Q: The target is a lytic murein transglycosylase from Enterobacteriaceae: MTGKSQPNACDKLFSVWRASGKQDPLAYLERIRLAMKAGNTGLVTVLAGQMPAEYQTIASAIITLANDPNNVLSFAWATGATDFTRQMAAVAFASVARQDAENARLMIPSLVQAQKLNEEQTQALRDIVAWRLMGNDVTRCAGEMAR

The starting design is a 94-residue minibinder: DDDEDDLEDLREEVRALFDEIIEALNALDNDNDDDFDDDDFDDDFIDDARRRIRILSSLAASADSPDEFRELIRLLQRLLHFIRRFRKRRRRRR

The two are predicted to dock like this:
């Protein structure tokens, strides 16, 4: 269980969530994460748009992030550092790394600072980059040996 | 001859690494059965790893120089490392 030290923000979100008749805010946030991971930006837009009104800023940031994962650093600095925002940043980061692993690698120090990532979380980002770089090497090796 | 022995040693190391990789990936796939949440990353990783194994196996079948085998060994060692590292990280996150 995470030691969340910002209970006021979490309390307000869950209060509005319960008032809306939705009973599992963690499951709802997980739906957003999974939709983004799947590249379903339409579903992300719908789900984020239904978030409580006082979280309009983060909902807008989520939609912007889903439409262009290259905004991951802007997202990371604009939002609070919670388990959810770290998970969303990680999903977007993986998409950036698939497109351009070196660009993603250069983002790591700023992302670590913005989201207060611990060493395990930081190593997960490095592993994502290294996995993509290895895939590039496999493809390059296949092209060179195909002679 | 030393050159001929080196090449056969490299071939044998490649075969051993493929065996280790297949065993490690099968162990990871068994750990990722019905008890896990639907984590699309795990499915993507396993599929991607199997795809890389197919490519590297095809390259190993056609490789005929020490430089080619050394490159394959480097890539296979990295692949094995990632499979083992991924399994450790998943176990810790539970």
């Amino acid at each position: 269980m995470t030691g969340k030290s910002q209970p006021n923000a979490c309390d307000k979100l869950f209060s509005v969530w319960r008032a809306s008749g939705k009973q599992d805010p963690l499951a709802y946030l997980e739906r957003i994460r999974l939709a983004m991971k799947a590249g379903n930006t339409g579903l992300v837009t719908v789900l984020a748009g239904q978030m409580p009104a006082e979280y309009q800023t983060i909902a807008s940031a989520i939609i912007t992030l889903a439409n262009d994962p290259n905004n991951v650093l802007s997202f990371a600095w604009a939002t609070g550092a919670t388990d959810f925002t770290r998970q969303m940043a990680a999903v977007a980061f993986a998409s950036v790394a698939r497109q351009d692993a070196e660009n993603a690698r250069l983002m790591i120090p700023s992302l670590v600072q913005a989201q207060k990532l611990n060493e395990e979380q930081t190593q997960a980002l490095r592993d994502i980059v290294a996995w993509r770089l290895m895939g590039n090497d496999v493809t390059r090796c296949a092209g060179e040996m195909a002679r | 001859d030393d050159d001929e022995d080196d090449l056969e040693d490299l071939r044998e190391e490649v075969r051993a690494l493929f065996d280790e990789i297949i065993e490690a990936l099968n162990a990871l796939d068994n750990d990722n059965d019905d008890d896990f949440d639907d984590d699309d990353f795990d499915d993507d990783f396993i599929d991607d790893a199997r795809r890389r194994i197919r490519i590297l196996s095809s390259l190993a079948a056609s490789a005929d120089s020490p430089d080619e085998f050394r490159e394959l060994i480097r890539l296979l060692q990295r692949l094995l490392h990632f499979i083992r590292r991924f399994r450790k990280r998943r176990r810790r996150r539970r």

How does it sit?

A: All structures and binding effects here are computed, not measured. The binder's second and third helices cover a hydrophobic strip formed by the target's Trp131, Met134, Val138 and Met145. Binder arginines pair with the target's Asp127 and Asp137, and an acidic loop reaches the target's Lys37.

Q: What does D48Y, in the second helix, do?

A: It brings a large predicted loss. Asp48 hydrogen-bonds to the target's Trp131 and pairs with its Arg132, while the tyrosine variant cannot be placed reliably. Lost charge or added bulk could be responsible. The starting design remains the parent, the best so far.

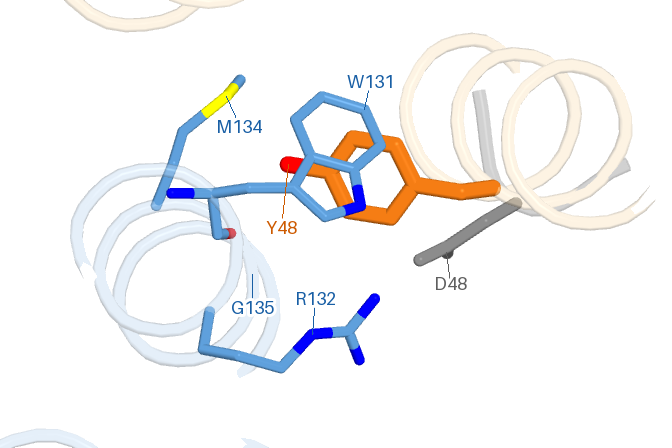
D48Y on the earlier pose near target Trp131 and Arg132, with the old side chain gray, the new orange and target residues blue. Dashes in these pictures mark polar contacts in a single prediction; the discussion ignores those that don't recur across predictions.

Q: What about D40P with D43N, in the loop?

A: The pair ranks higher and becomes the parent. Position 40 moves from the target's Lys37 to its Ala90. Asn43, unlike the aspartate, rests against Lys37 and hydrogen-bonds to its backbone. A stiffer, less acidic loop may settle better, though neither edit is tested alone.

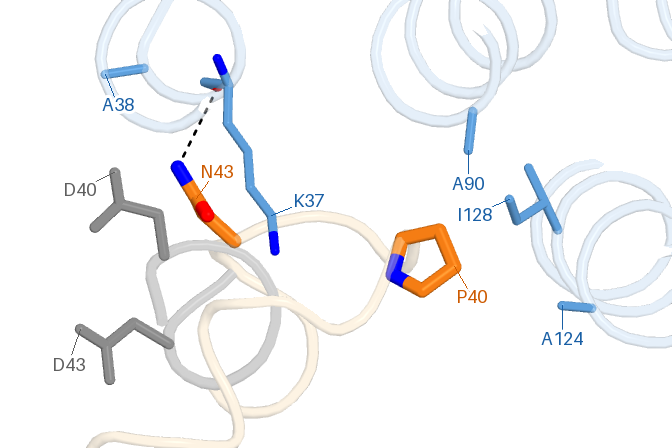
D40P and D43N near target Lys37 and Ala90, with the old binder laid onto the new pose.

Q: And R52Q with L59V, in the second helix?

A: The ranking is about level, so the parent stays. Gln52 loses arginine's hydrogen bond to the target's Trp131 backbone, but also its like-charge encounter with the target's Arg132, and these may offset each other. Val59 keeps the target's Ala142 and Met145 but misses Cys141.

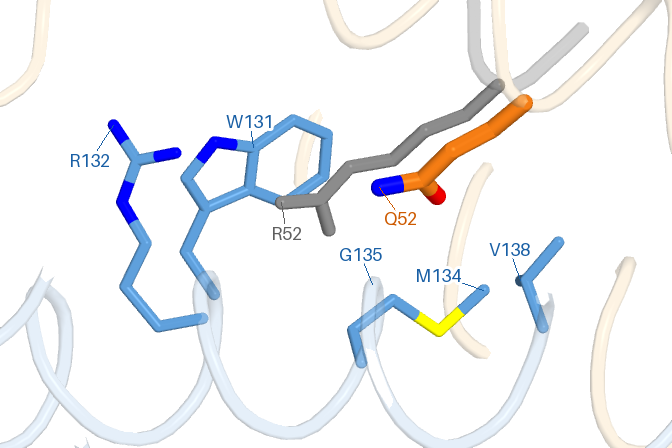
R52Q beside target Trp131, Arg132 and Val138.

Q: What comes of I55V, in the same helix?

A: There is no real predicted change, and it is not kept. Both side chains touch the target's Val138, so isoleucine's extra carbon seems dispensable.

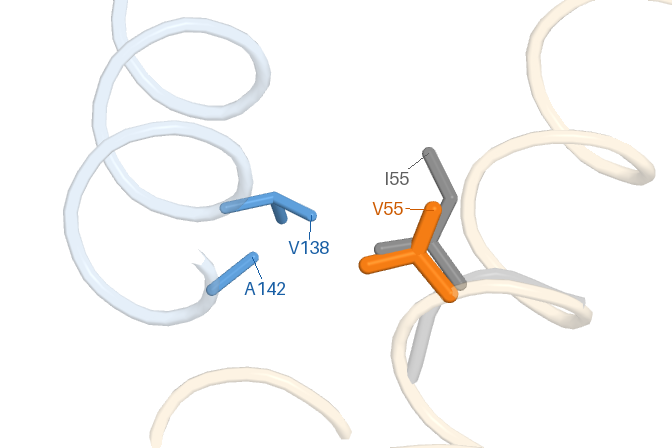
I55V beside target Val138 and Ala142.

Q: How does D42Y in the loop fare with L56Q in the second helix?

A: This step ranks lower and is dropped. Asp42 grazes the target's Lys37, while Tyr42 finds no lasting partner. Gln56 keeps leucine's contact with the target's Val138 and adds hydrogen bonds to Thr139 and the Gly135 backbone. However, the binder moves, and its Asp48 and Arg52 stop lying against the target's Trp131, which may outweigh the new bonds.

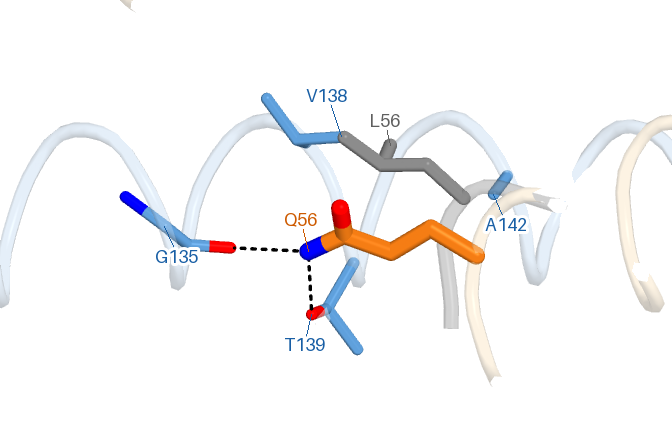
L56Q near target Gly135, Val138 and Thr139, with the old binder laid onto the new pose.

Q: What about F82L, in the third helix?

A: It gives a predicted gain and is carried forward. Leucine meets the same target residues as phenylalanine: Ala130, Trp131 and Met134. The smaller side chain may let the binder seat better, since its Pro40 now reaches the target's Ile128 and its Leu75 the target's Asp137.

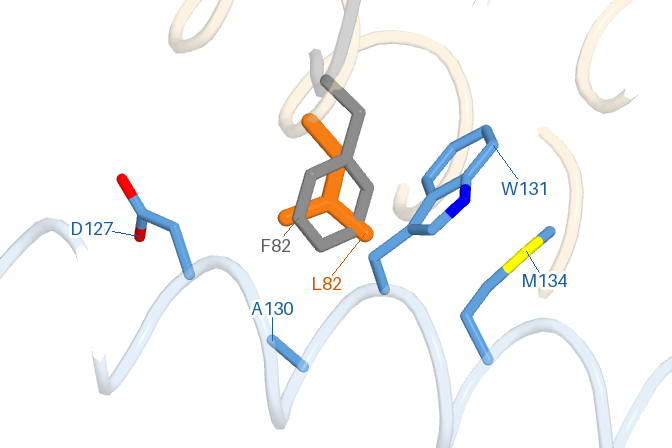
F82L among target Ala130, Trp131 and Met134.

Q: What happens with L28V, D42P, D48E and E71K together?

A: The set ranks higher and is the new parent. In the third helix, Glu71 pairs with the target's Arg140, whereas Lys71 pairs with Glu144 and touches Cys141. Pro42 and Glu48 give up their aspartates' salt bridges to the target's Arg98 or Arg132, but Glu48 stays against Trp131, and binder Asp44 picks up Arg98. Position 28, in the first helix, is outside the interface. No single edit can be credited.

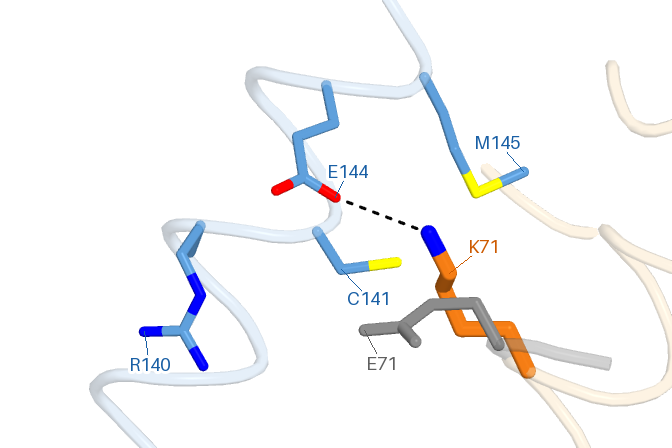
E71K near target Arg140, Cys141 and Glu144.

Q: And L56F with R89A?

A: The result is a predicted loss, so neither is kept. Phe56 adds the target's Met134 to leucine's Val138 contact, but binder Leu59 loses the target's Cys141. Ala89, late in the third helix, forfeits arginine's salt bridge to the target's Asp127. Either crowding or the missing charge could explain it.

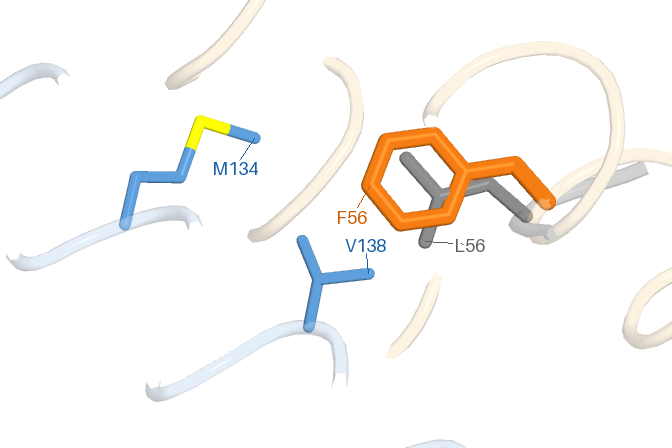
L56F beside target Met134 and Val138.

Q: What do D44E, R52Q, I55F and L72V do?

A: They rank far lower, and the parent stands. Glu44 loses the loop's salt bridges to the target's Arg98 and Arg132. Gln52 leaves the target's Trp131, Val72 in the third helix only brushes its Met145, and Phe55 still meets its Val138. The binder repositions, losing hydrogen bonds to the target's Lys37. With so many anchors weakened, the cause cannot be singled out.

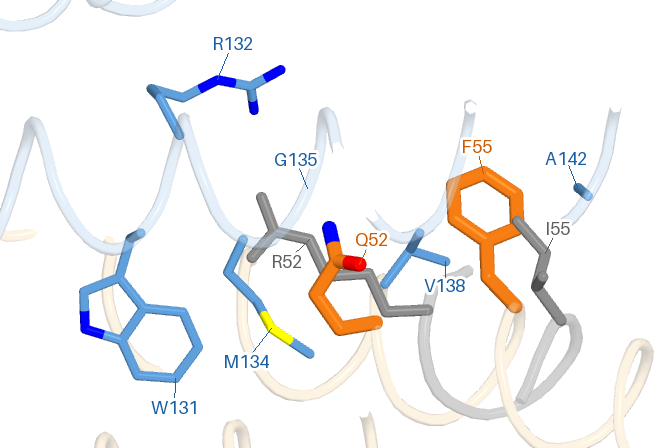
R52Q and I55F near target Trp131, Met134 and Val138.

Q: How about E68Q and R92A, in the third helix?

A: The ranking hardly moves, and the parent is retained. Gln68 touches the target's Met145 as glutamate does, and position 92 has no stable partner either way. Neither charge appears important.

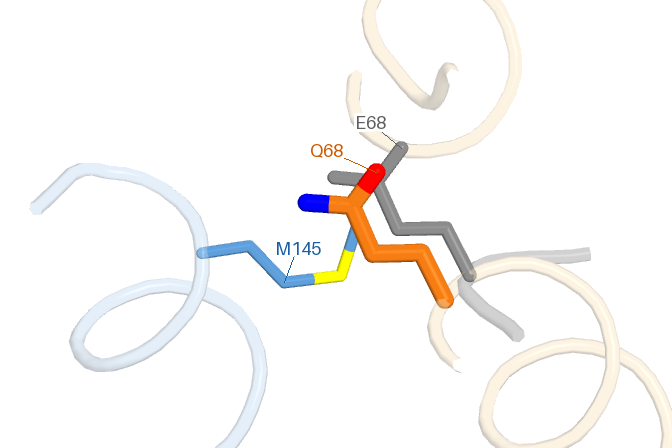
E68Q beside target Met145.

Q: What follows from R52W with R89T?

A: A predicted loss follows, and both are discarded. Trp52 keeps arginine's packing and adds the target's Val138, but lacks the hydrogen bond to its Trp131 backbone. Thr89 cannot form the salt bridge to the target's Asp127. Extra hydrophobic contact apparently fails to compensate.

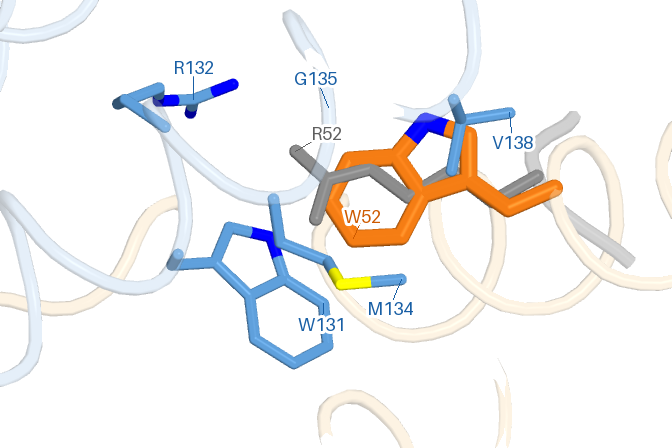
R52W near target Trp131, Met134 and Val138.

Q: And R52E, L79F, F86M and R89D?

A: This combination ranks lower and is set aside. Glu52 loses the target's Trp131, despite having a charge that should suit nearby Arg132. In the third helix, Phe79 keeps leucine's partners, Met86 abandons phenylalanine's contacts with the target's Asp127, Ile128 and Trp131, and Asp89 replaces attraction to Asp127 with likely repulsion.

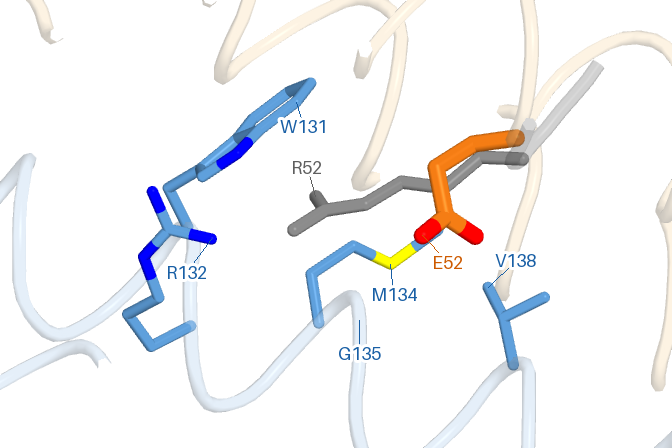
R52E near target Trp131, Arg132 and Gly135.

Q: What about R52T with R78K?

A: The pair ranks lower, leaving the parent in place. Lys78, in the third helix, preserves arginine's contact with the target's Met134 and salt bridge to its Asp137. Short Thr52 only skims the target's Trp131 and loses the backbone hydrogen bond, making it the likelier cause.

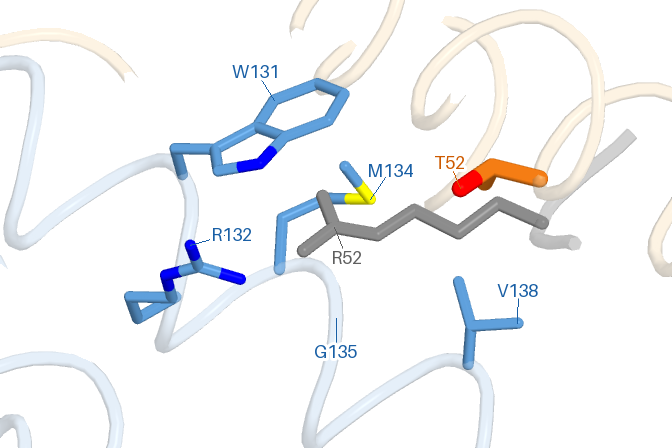
R52T near target Trp131, Met134 and Val138.

Q: How do F41K, L75F, L79I and L82I fare?

A: They cause a large predicted loss and are dropped. In the parent, Phe41's backbone bonds to the target's Lys37, Leu75 touches its Asp137 and Cys141, and Leu79 and Leu82 cover its Trp131 and Met134. The variant has no dependable placement, so contacts cannot explain the result. Isoleucine's branching near the backbone may fit poorly here.

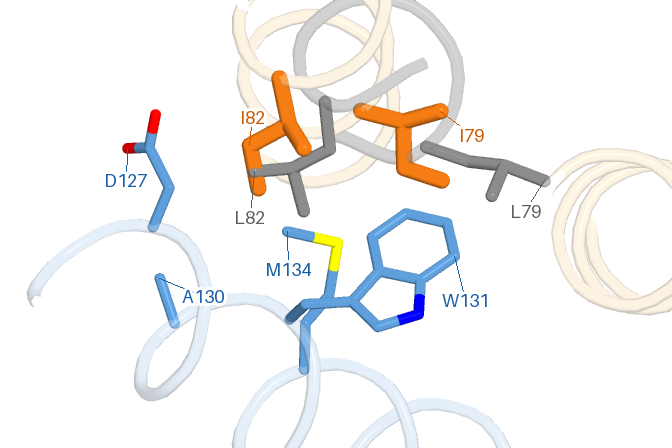
L82I and L79I near target Ala130, Trp131 and Met134.

Q: And L79F alone?

A: It ranks about the same and is not adopted. Like leucine, phenylalanine lies against the target's Trp131 and Met134, although binder Ala49 loses Trp131. This suggests that the earlier loss involving L79F arises from the accompanying edits.

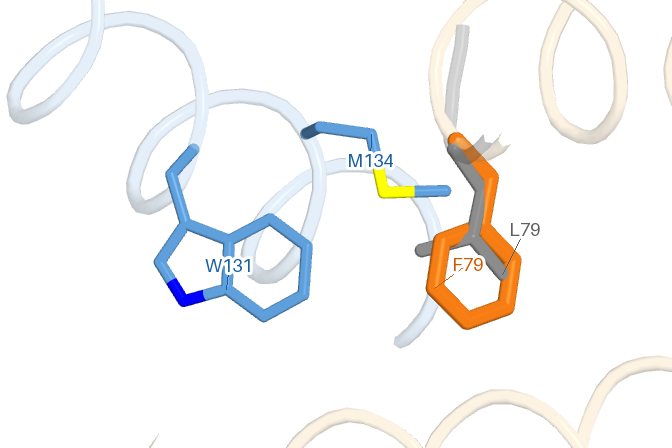
L79F beside target Trp131 and Met134.

Q: Which design is best overall?

A: The one carrying L28V, D40P, D42P, D43N, D48E, E71K and F82L ranks far higher than the start, with a confidently predicted interface: DDDEDDLEDLREEVRALFDEIIEALNAVDNDNDDDFDDDPFPNDFIDEARRRIRILSSLAASADSPDEFRKLIRLLQRLLHLIRRFRKRRRRRR

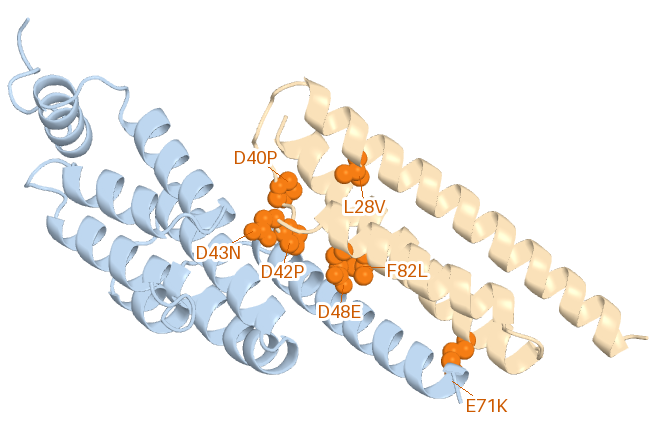
The final complex, with the target pale blue, the binder pale orange and side chains that differ from the start as orange spheres.

Q: What does this target want from a binder?

A: The predictions favor hydrophobic cover for the target's Trp131 and Met134, from binder Phe45, Leu79, Leu82 and Phe86. Leucine outranks phenylalanine at 82, while 79 accepts either. Aliphatic side chains at binder 55, 56, 59 and 72 cover the strip from target Val138 to Met145.

Around that core, the favored design matches charges: binder Arg85 and Arg89 with target Asp127, Arg78 with Asp137, Lys71 with Glu144, and Asp44 with Arg98 and Arg132. Its proline-containing loop holds the target's Lys37 through backbone hydrogen bonds. Binder position 52 appears to suit a long polar side chain that reaches the target's Trp131.

The predictions disfavor tyrosine at binder position 48. Less certainly, because the edits come in groups, they argue against replacing Leu56, removing Arg89, or putting tryptophan, glutamate or threonine at 52.